# Fitting a minibinder to a Shewanella glycine cleavage repressor

The surface this binder covered was a patch of hydrophobic side chains, lying across two helices and the neighboring loops and rimmed by acidic and polar groups. It belongs to the glycine cleavage system transcriptional repressor from Shewanella. All structures here were generated by a model, and the binding effects were predicted from them rather than measured.

Target sequence: MNKMFVTTVTGIVTPGVVKAMANLTREAGGEWLSSKVIKMDAWFAALMKVAIAGDKVASLQADFVQQFPELVFSFSDMAEVLSEHTRSLRFNVDCSDRPGLTREIVDILSNLDLEVEQMECNRVHVSTLGQTVFSAKLAVSVPDEISGDSIIELLENVSQDARVSLT

Starting binder, a helical protein of 85 residues: SRVTKRLVKKMRKFIKSSDSISEKERKKMLKKIEKLPKASPRMMRFIITLVYYALKKLLGENSPEFQEIDKAFQKFIKYMRELSQ

Backbone model:
Amino acid sequence: MNKMFVTTVTGIVTPGVVKAMANLTREAGGEWLSSKVIKMDAWFAALMKVAIAGDKVASLQADFVQQFPELVFSFSDMAEVLSEHTRSLRFNVDCSDRPGLTREIVDILSNLDLEVEQMECNRVHVSTLGQTVFSAKLAVSVPDEISGDSIIELLENVSQDARVSLT
Amino acid sequence: SRVTKRLVKKMRKFIKSSDSISEKERKKMLKKIEKLPKASPRMMRFIITLVYYALKKLLGENSPEFQEIDKAFQKFIKYMRELSQ
């Protein structure tokens, strides 16, 4: 019987580490259903959803720890299943940079208990404008009764010059 | 709930009275508030939160008017989280 579990991993990035983890999963007879990987400077974090025969879960988890001793792993036997109907929507937020933008975006979504699946924030200097632009890419789990346009309108409140789009 | 009604009353008051809010934004926010009696609990929370952040942007977070709204909003959010547990 196949089981599914979620793996959290953090640590110092090395070339090919993500590929090596995927290969280990495949060699154990598992499947890497989805993953979200972020890198920041020398550090990385990843979430991986793994499907594998239930009697091989413990050995695969042990192999991860053994083969990547410099990484920190946390394993969930199962993701908690919410009964609400949701879908994943992706947004871009661009505005003039200022302190606190990331926190404010998180606060807006937190006040609605909206689940943030992924958030990438970058600051980009635009030479032709002589200014720094804050850019955020969000993946959010949204209940079916809330439209993407409504979340665009909500997020536009983060700044006077905010441009928000659904991607 | 009594917390929700107090918050909505304060929002409506300042939406109608503030010189910082354009007529377009005033009508837009009041139209959203008019939907609250028919809204599901989740949609009610969403609408109230959307108006809260619109007012924060339009009135300024340090304005006395918004600080009254913010106090009521924090009680509302705490109440809503306790109900969802």

The target's Ile108, Leu112, Ile146 and Leu154 formed the core of the patch, with Asp113, Glu145 and Glu153 around it. The binder laid its third helix across this site, flanked by its second and fourth. Each variant was made from the best design so far, called the parent, and compared with it. Changes always refer to the binder.

1. S40R and Y53E came first. Ser40, in a loop, had hydrogen-bonded to the target's Glu145, while Tyr53, in the third helix, had rested against Ile108 and Asn157 and hydrogen-bonded to Asn111. Think of the pair as a large downgrade to predicted binding. Arg40 only grazed Glu145, whereas Glu53 kept the tyrosine's partners and added Leu154. A charge against hydrophobic residues may have been costly, but either change could have been responsible.

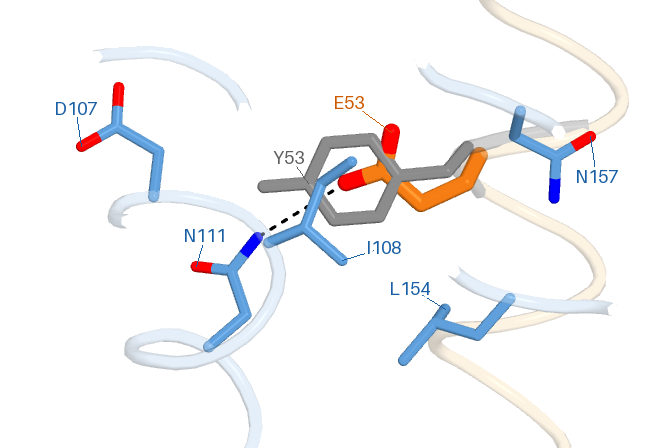
Y53E, with the old side chain in gray, the new one in orange, and target residues including Ile108, Asn111 and Asn157 in blue. Dashes in these pictures mark polar contacts in a single prediction; a bond that most other predictions lack is treated as absent in the text.

2. R42T and R81Y replaced two arginines. Arg42, in the third helix, had formed salt bridges with the target's Glu84 and Glu145 and lain against Pro143 and Ile146. Arg81, in the fourth, had bonded to Ser110 and Asp113. Here the changes kept predicted binding about steady. Thr42 still touched Pro143 and Glu145, while Tyr81 found no lasting partner, suggesting that these salt bridges were dispensable.

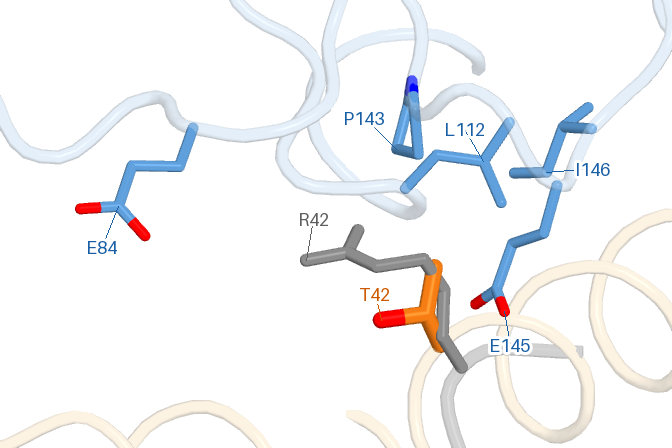
R42T beside the target's Glu84, Pro143, Glu145 and Ile146.

3. R45Y came with F73H. Arg45, in the third helix, had hydrogen-bonded to the backbone of the target's Asn111, leaned on Leu112 and paired with Asp113. Phe73, in the fourth, had touched Asn111. The modelled interaction lost a great deal of strength against the parent. Tyr45 retained only the hydrogen bond, and His73 had no stable contact. The missing charge pair was a plausible cause, though not an isolated one.

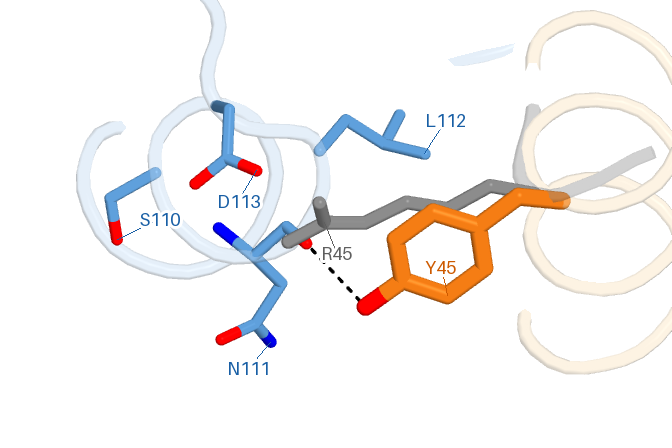
R45Y near the target's Asn111, Leu112 and Asp113.

4. F46L and K57R both sat in the third helix. Phe46 had nestled among the target's Leu112, Ile146, Ser150, Ile151 and Leu154, and Lys57 had bonded to Asn157 and Gln160. Relative to the parent, the predicted interaction was neither stronger nor weaker. Leu46 gave up Ile151 and Leu154, and Arg57 held only the hydrogen bond to Asn157. A smaller hydrophobic side chain apparently sufficed at 46, at least in this pairing.

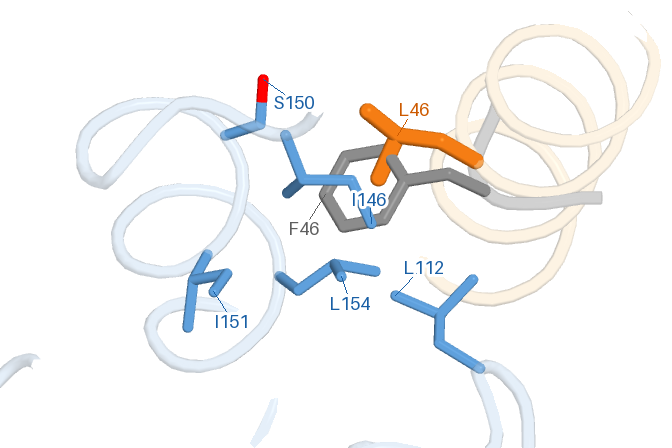
F46L among the target's Leu112, Ile146, Ser150, Ile151 and Leu154.

5. R42S, on its own, replaced the arginine that had spanned the target's Glu84, Pro143, Glu145 and Ile146. Its computed effect on binding was unfavorable. Ser42 hydrogen-bonded to Glu145 but made none of the packing contacts. Threonine had kept some of them, so covering this loop probably mattered more than carrying a charge.

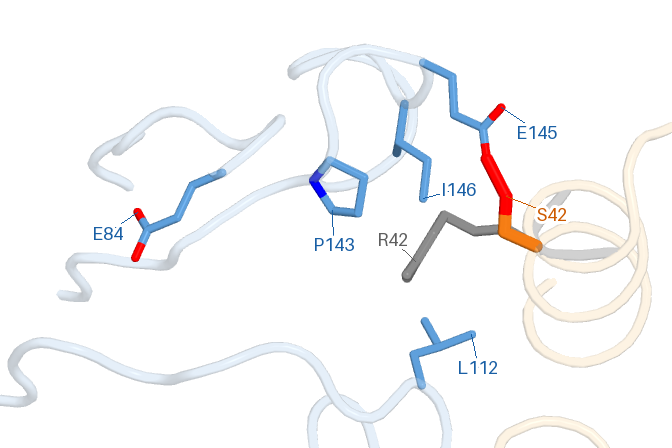
R42S facing the target's Pro143, Glu145 and Ile146.

6. K32E was paired with Y53N. Lys32, in the second helix, had formed a salt bridge with the target's Glu153, and Tyr53 had touched Ile108, Asn111 and Asn157. This combination amounted to a steep downgrade in predicted binding. Glu32 put one negative charge near another, and the short Asn53 reached only Asn157. Repulsion and lost packing could both have contributed.

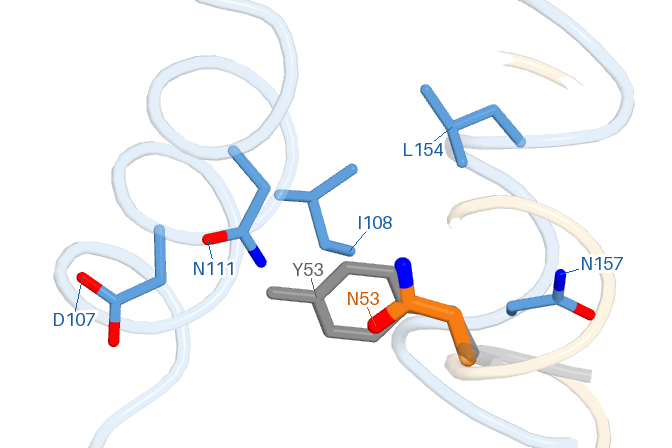
Y53N with the target's Ile108, Asn111 and Asn157.

7. F46M exchanged the ring lying between the target's Leu112, Ile146 and Leu154 for a flexible chain. Here the change lowered predicted binding. Met46 kept all its neighbors except Ile151, and the binder's Lys57 lost its bonds to Asn157 and Gln160. Leucine had been tolerated with less contact, so methionine's flexibility or a shift along the helix may have been the cost.

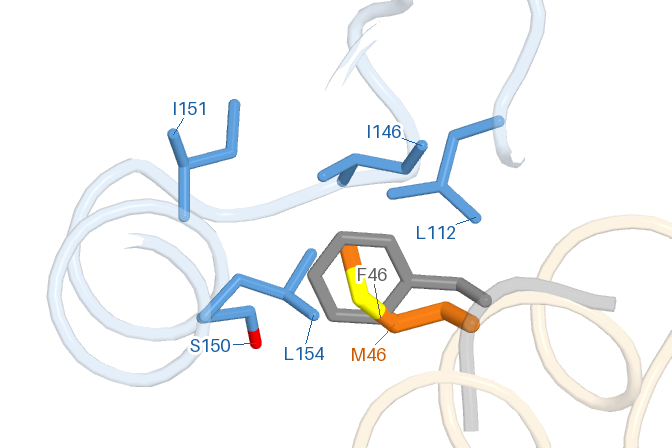
F46M surrounded by the target's Leu112, Ile146, Ser150 and Leu154.

8. R45H and F46W altered adjacent residues, the arginine paired with the target's Asp113 and the phenylalanine in the hydrophobic patch. The variant's computed interaction was far weaker than the parent's. His45 lost the salt bridge, while Trp46 kept the same neighbors. The binder's Ser40 and Met43 also let go of Glu145. The missing charge, the bulkier ring or both may have unsettled this end of the helix.

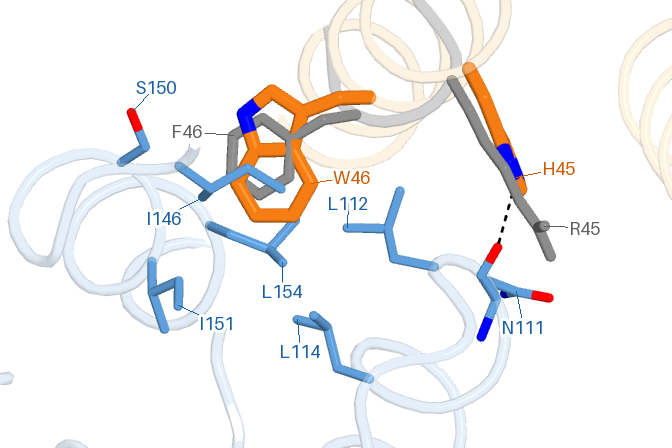
F46W and R45H beside the target's Asn111, Leu112, Ile146 and Leu154.

9. Y53H changed the ring that had lain against the target's Ile108 and Asn157 and hydrogen-bonded to Asn111. Relative to the parent, it made the predicted interaction stronger, and this variant became the new parent. His53 kept the same partners, while a few peripheral contacts disappeared. A compact polar ring may have fitted better between the asparagines, but the contacts alone did not explain the gain.

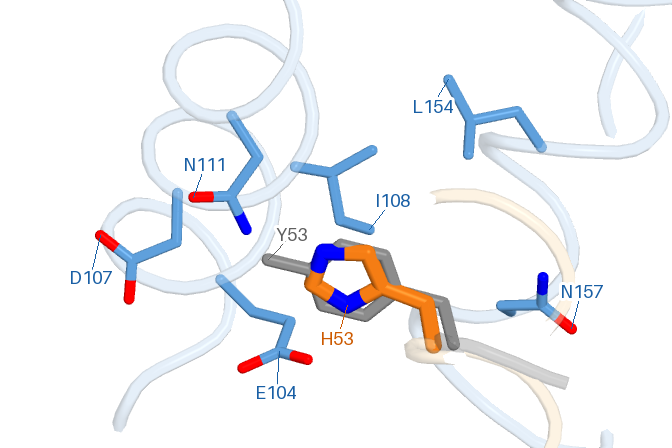
Y53H among the target's Ile108, Asn111 and Asn157.

10. M11Q was combined with K57R. Met11, in the first helix, had no regular contact with the target, and Lys57 had touched Asn157 and Gln160. The predicted effect on binding was essentially nil. Gln11 stayed off the interface and Arg57 reproduced the lysine's contacts, as suits a swap between long, basic side chains.

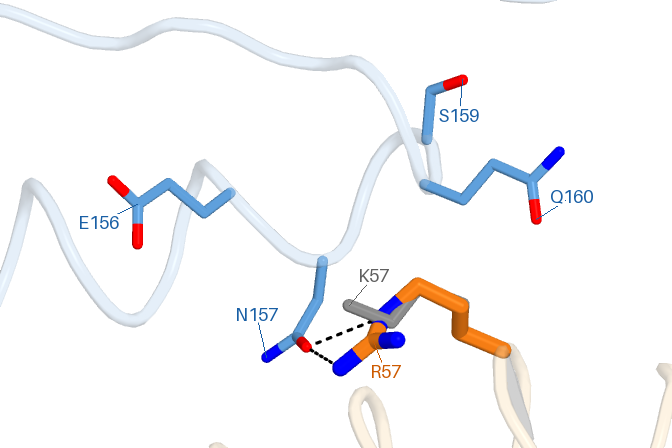
K57R next to the target's Asn157 and Gln160.

11. R45V and L50Y both fell in the third helix. Arg45 had engaged the target's Asn111, Leu112 and Asp113, and Leu50 had rested on Glu153 and Leu154. Think of these as a major downgrade to modelled binding. Val45 scarcely reached Asn111 or Leu112, while Tyr50 kept the leucine's packing partners. Suspicion fell on the lost arginine, although crowding by tyrosine remained possible.

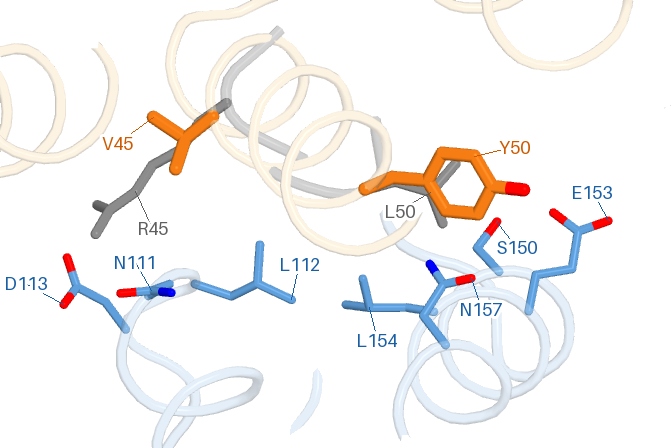
L50Y and R45V with the target's Asn111, Leu112, Asp113, Glu153 and Leu154.

12. R45M alone put a long, uncharged side chain where arginine had bonded to the target's Asn111 backbone and Asp113. Here predicted binding fell sharply. Met45 only brushed Asn111 and Leu112, and the binder's His53 and Phe73 lost their hold on Asn111 as well. Length was evidently not enough, and arginine's charged, hydrogen-bonding tip probably anchored this region.

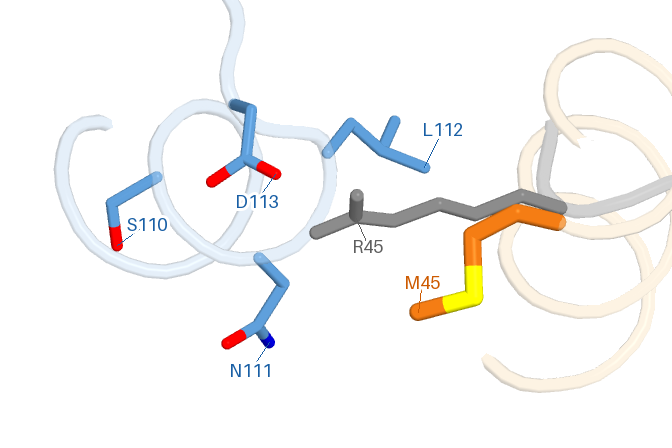
R45M opposite the target's Asn111, Leu112 and Asp113.

13. K32E, this time by itself, reversed the charge of the lysine paired with the target's Glu153. The modelled interaction lost strength against the parent. Glu32 sat close to Glu153 and the other contacts held, so the likely cause was an attraction turned into a repulsion.

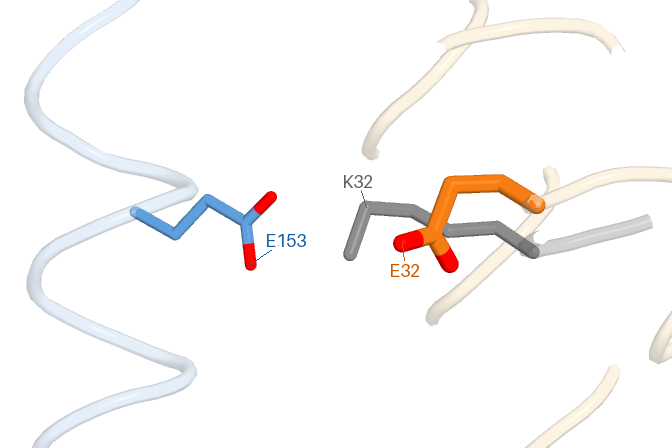
K32E near the target's Glu153.

14. K27R came with R42L. Lys27, in the second helix, had no lasting target contact, while Arg42 had covered the target's Pro143, Glu145 and Ile146, forming a salt bridge with the glutamate. Predicted binding was stronger than the parent's, and both changes were carried forward. Leu42 kept the packing without the salt bridge, and Arg27 stayed clear of the target. A hydrophobic cover for Pro143 and Ile146 was the likelier source of the gain, though neither change was tested alone.

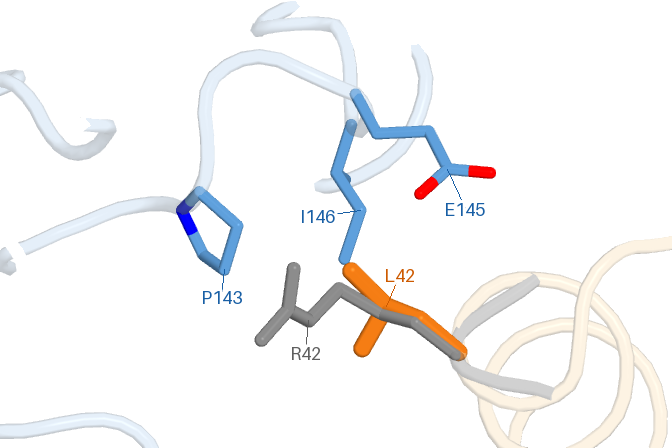
R42L against the target's Pro143, Glu145 and Ile146.

15. K57R, now alone, replaced the lysine touching the target's Asn157 and Gln160. Its computed effect on binding was neutral. Arg57 kept those contacts and also reached Ser159, suggesting that extra contact at this polar edge was worth little.

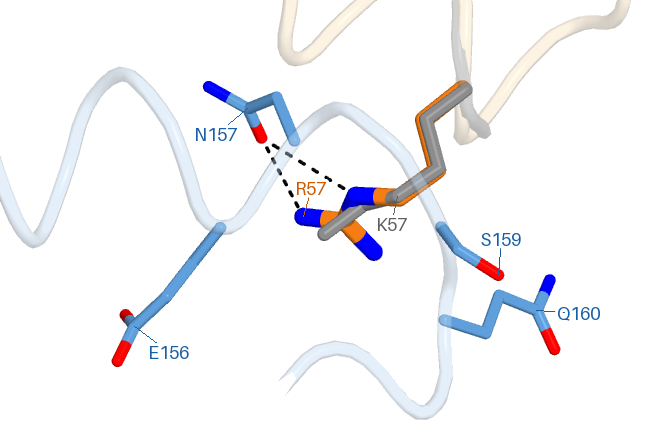
K57R alongside the target's Asn157, Ser159 and Gln160.

16. H53Y restored tyrosine where histidine had met the target's Ile108, Asn111 and Asn157. It was a downgrade to predicted binding. Tyr53 had the same partners, though the binder's Leu50 lost a backbone hydrogen bond to Asn157. The preference for histidine thus held in both directions, perhaps through a subtle difference in fit.

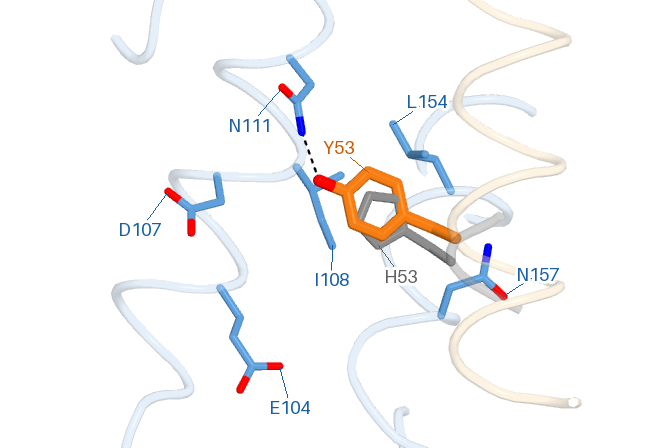
H53Y with the target's Ile108, Asn111 and Asn157.

17. K35E reversed a charge in the second helix, at a lysine with no steady target partner. Here modelled binding held level. Glu35 found no partner either. Unlike position 32, it was presumably too far from the target's acidic groups to matter.

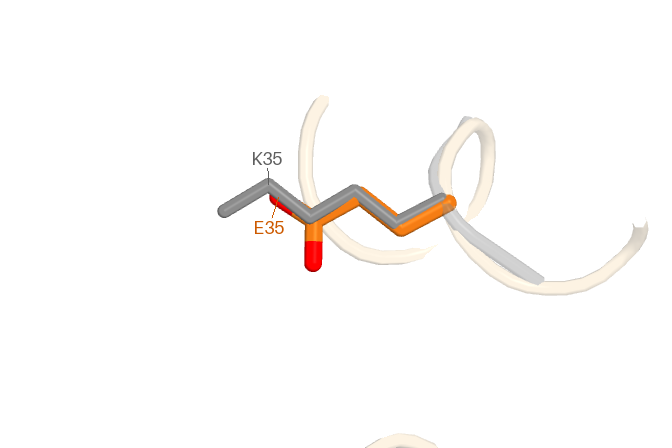
K35E, with no target residue close enough to be drawn.

18. M11L replaced the first-helix methionine, which had made no persistent contact with the target. The predicted interaction kept about the parent's strength. Leu11 also stayed off the interface. Leu50's backbone bond to the target's Asn157 vanished again, so its loss probably did not explain the H53Y result.

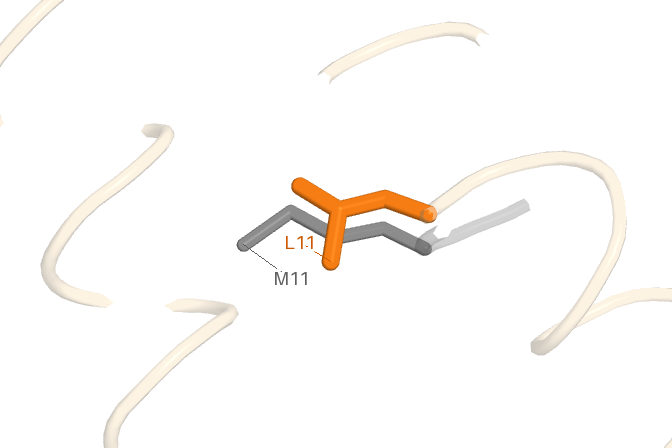
M11L, with no target residue near enough to show.

The best design overall was variant 14, carrying K27R, R42L and Y53H. It was predicted to bind better than the start, with a confidently modelled interface that also included a salt bridge from its Lys56 to the target's Glu104.

Final binder: SRVTKRLVKKMRKFIKSSDSISEKERRKMLKKIEKLPKASPLMMRFIITLVYHALKKLLGENSPEFQEIDKAFQKFIKYMRELSQ

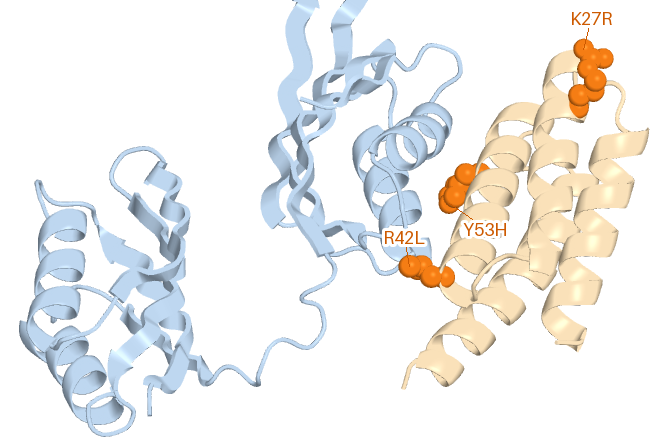
The final complex, with the target in pale blue, the binder in pale orange and the side chains that differ from the start as orange spheres.

For this target, the predictions favored an interface carried by the binder's third helix. Arg45, facing the target's Asn111 and Asp113, was the clearest requirement, since every variant lacking it fared far worse. Position 46 suited phenylalanine in the hydrophobic patch, with leucine tolerated in one pairing. Position 42 appeared to want a side chain that packs on Pro143 and Ile146, such as leucine, and position 53 did best with histidine against Ile108, Asn111 and Asn157. Lysine was favored over glutamate at 32, opposite Glu153, while either lysine or arginine served at 57.

The predictions argued against removing Arg45, placing an acid at 32, or using serine at 42 or methionine at 46. Tryptophan at 46, tyrosine at 50, and glutamate or asparagine at 53 also warranted caution, though each was seen only alongside another change.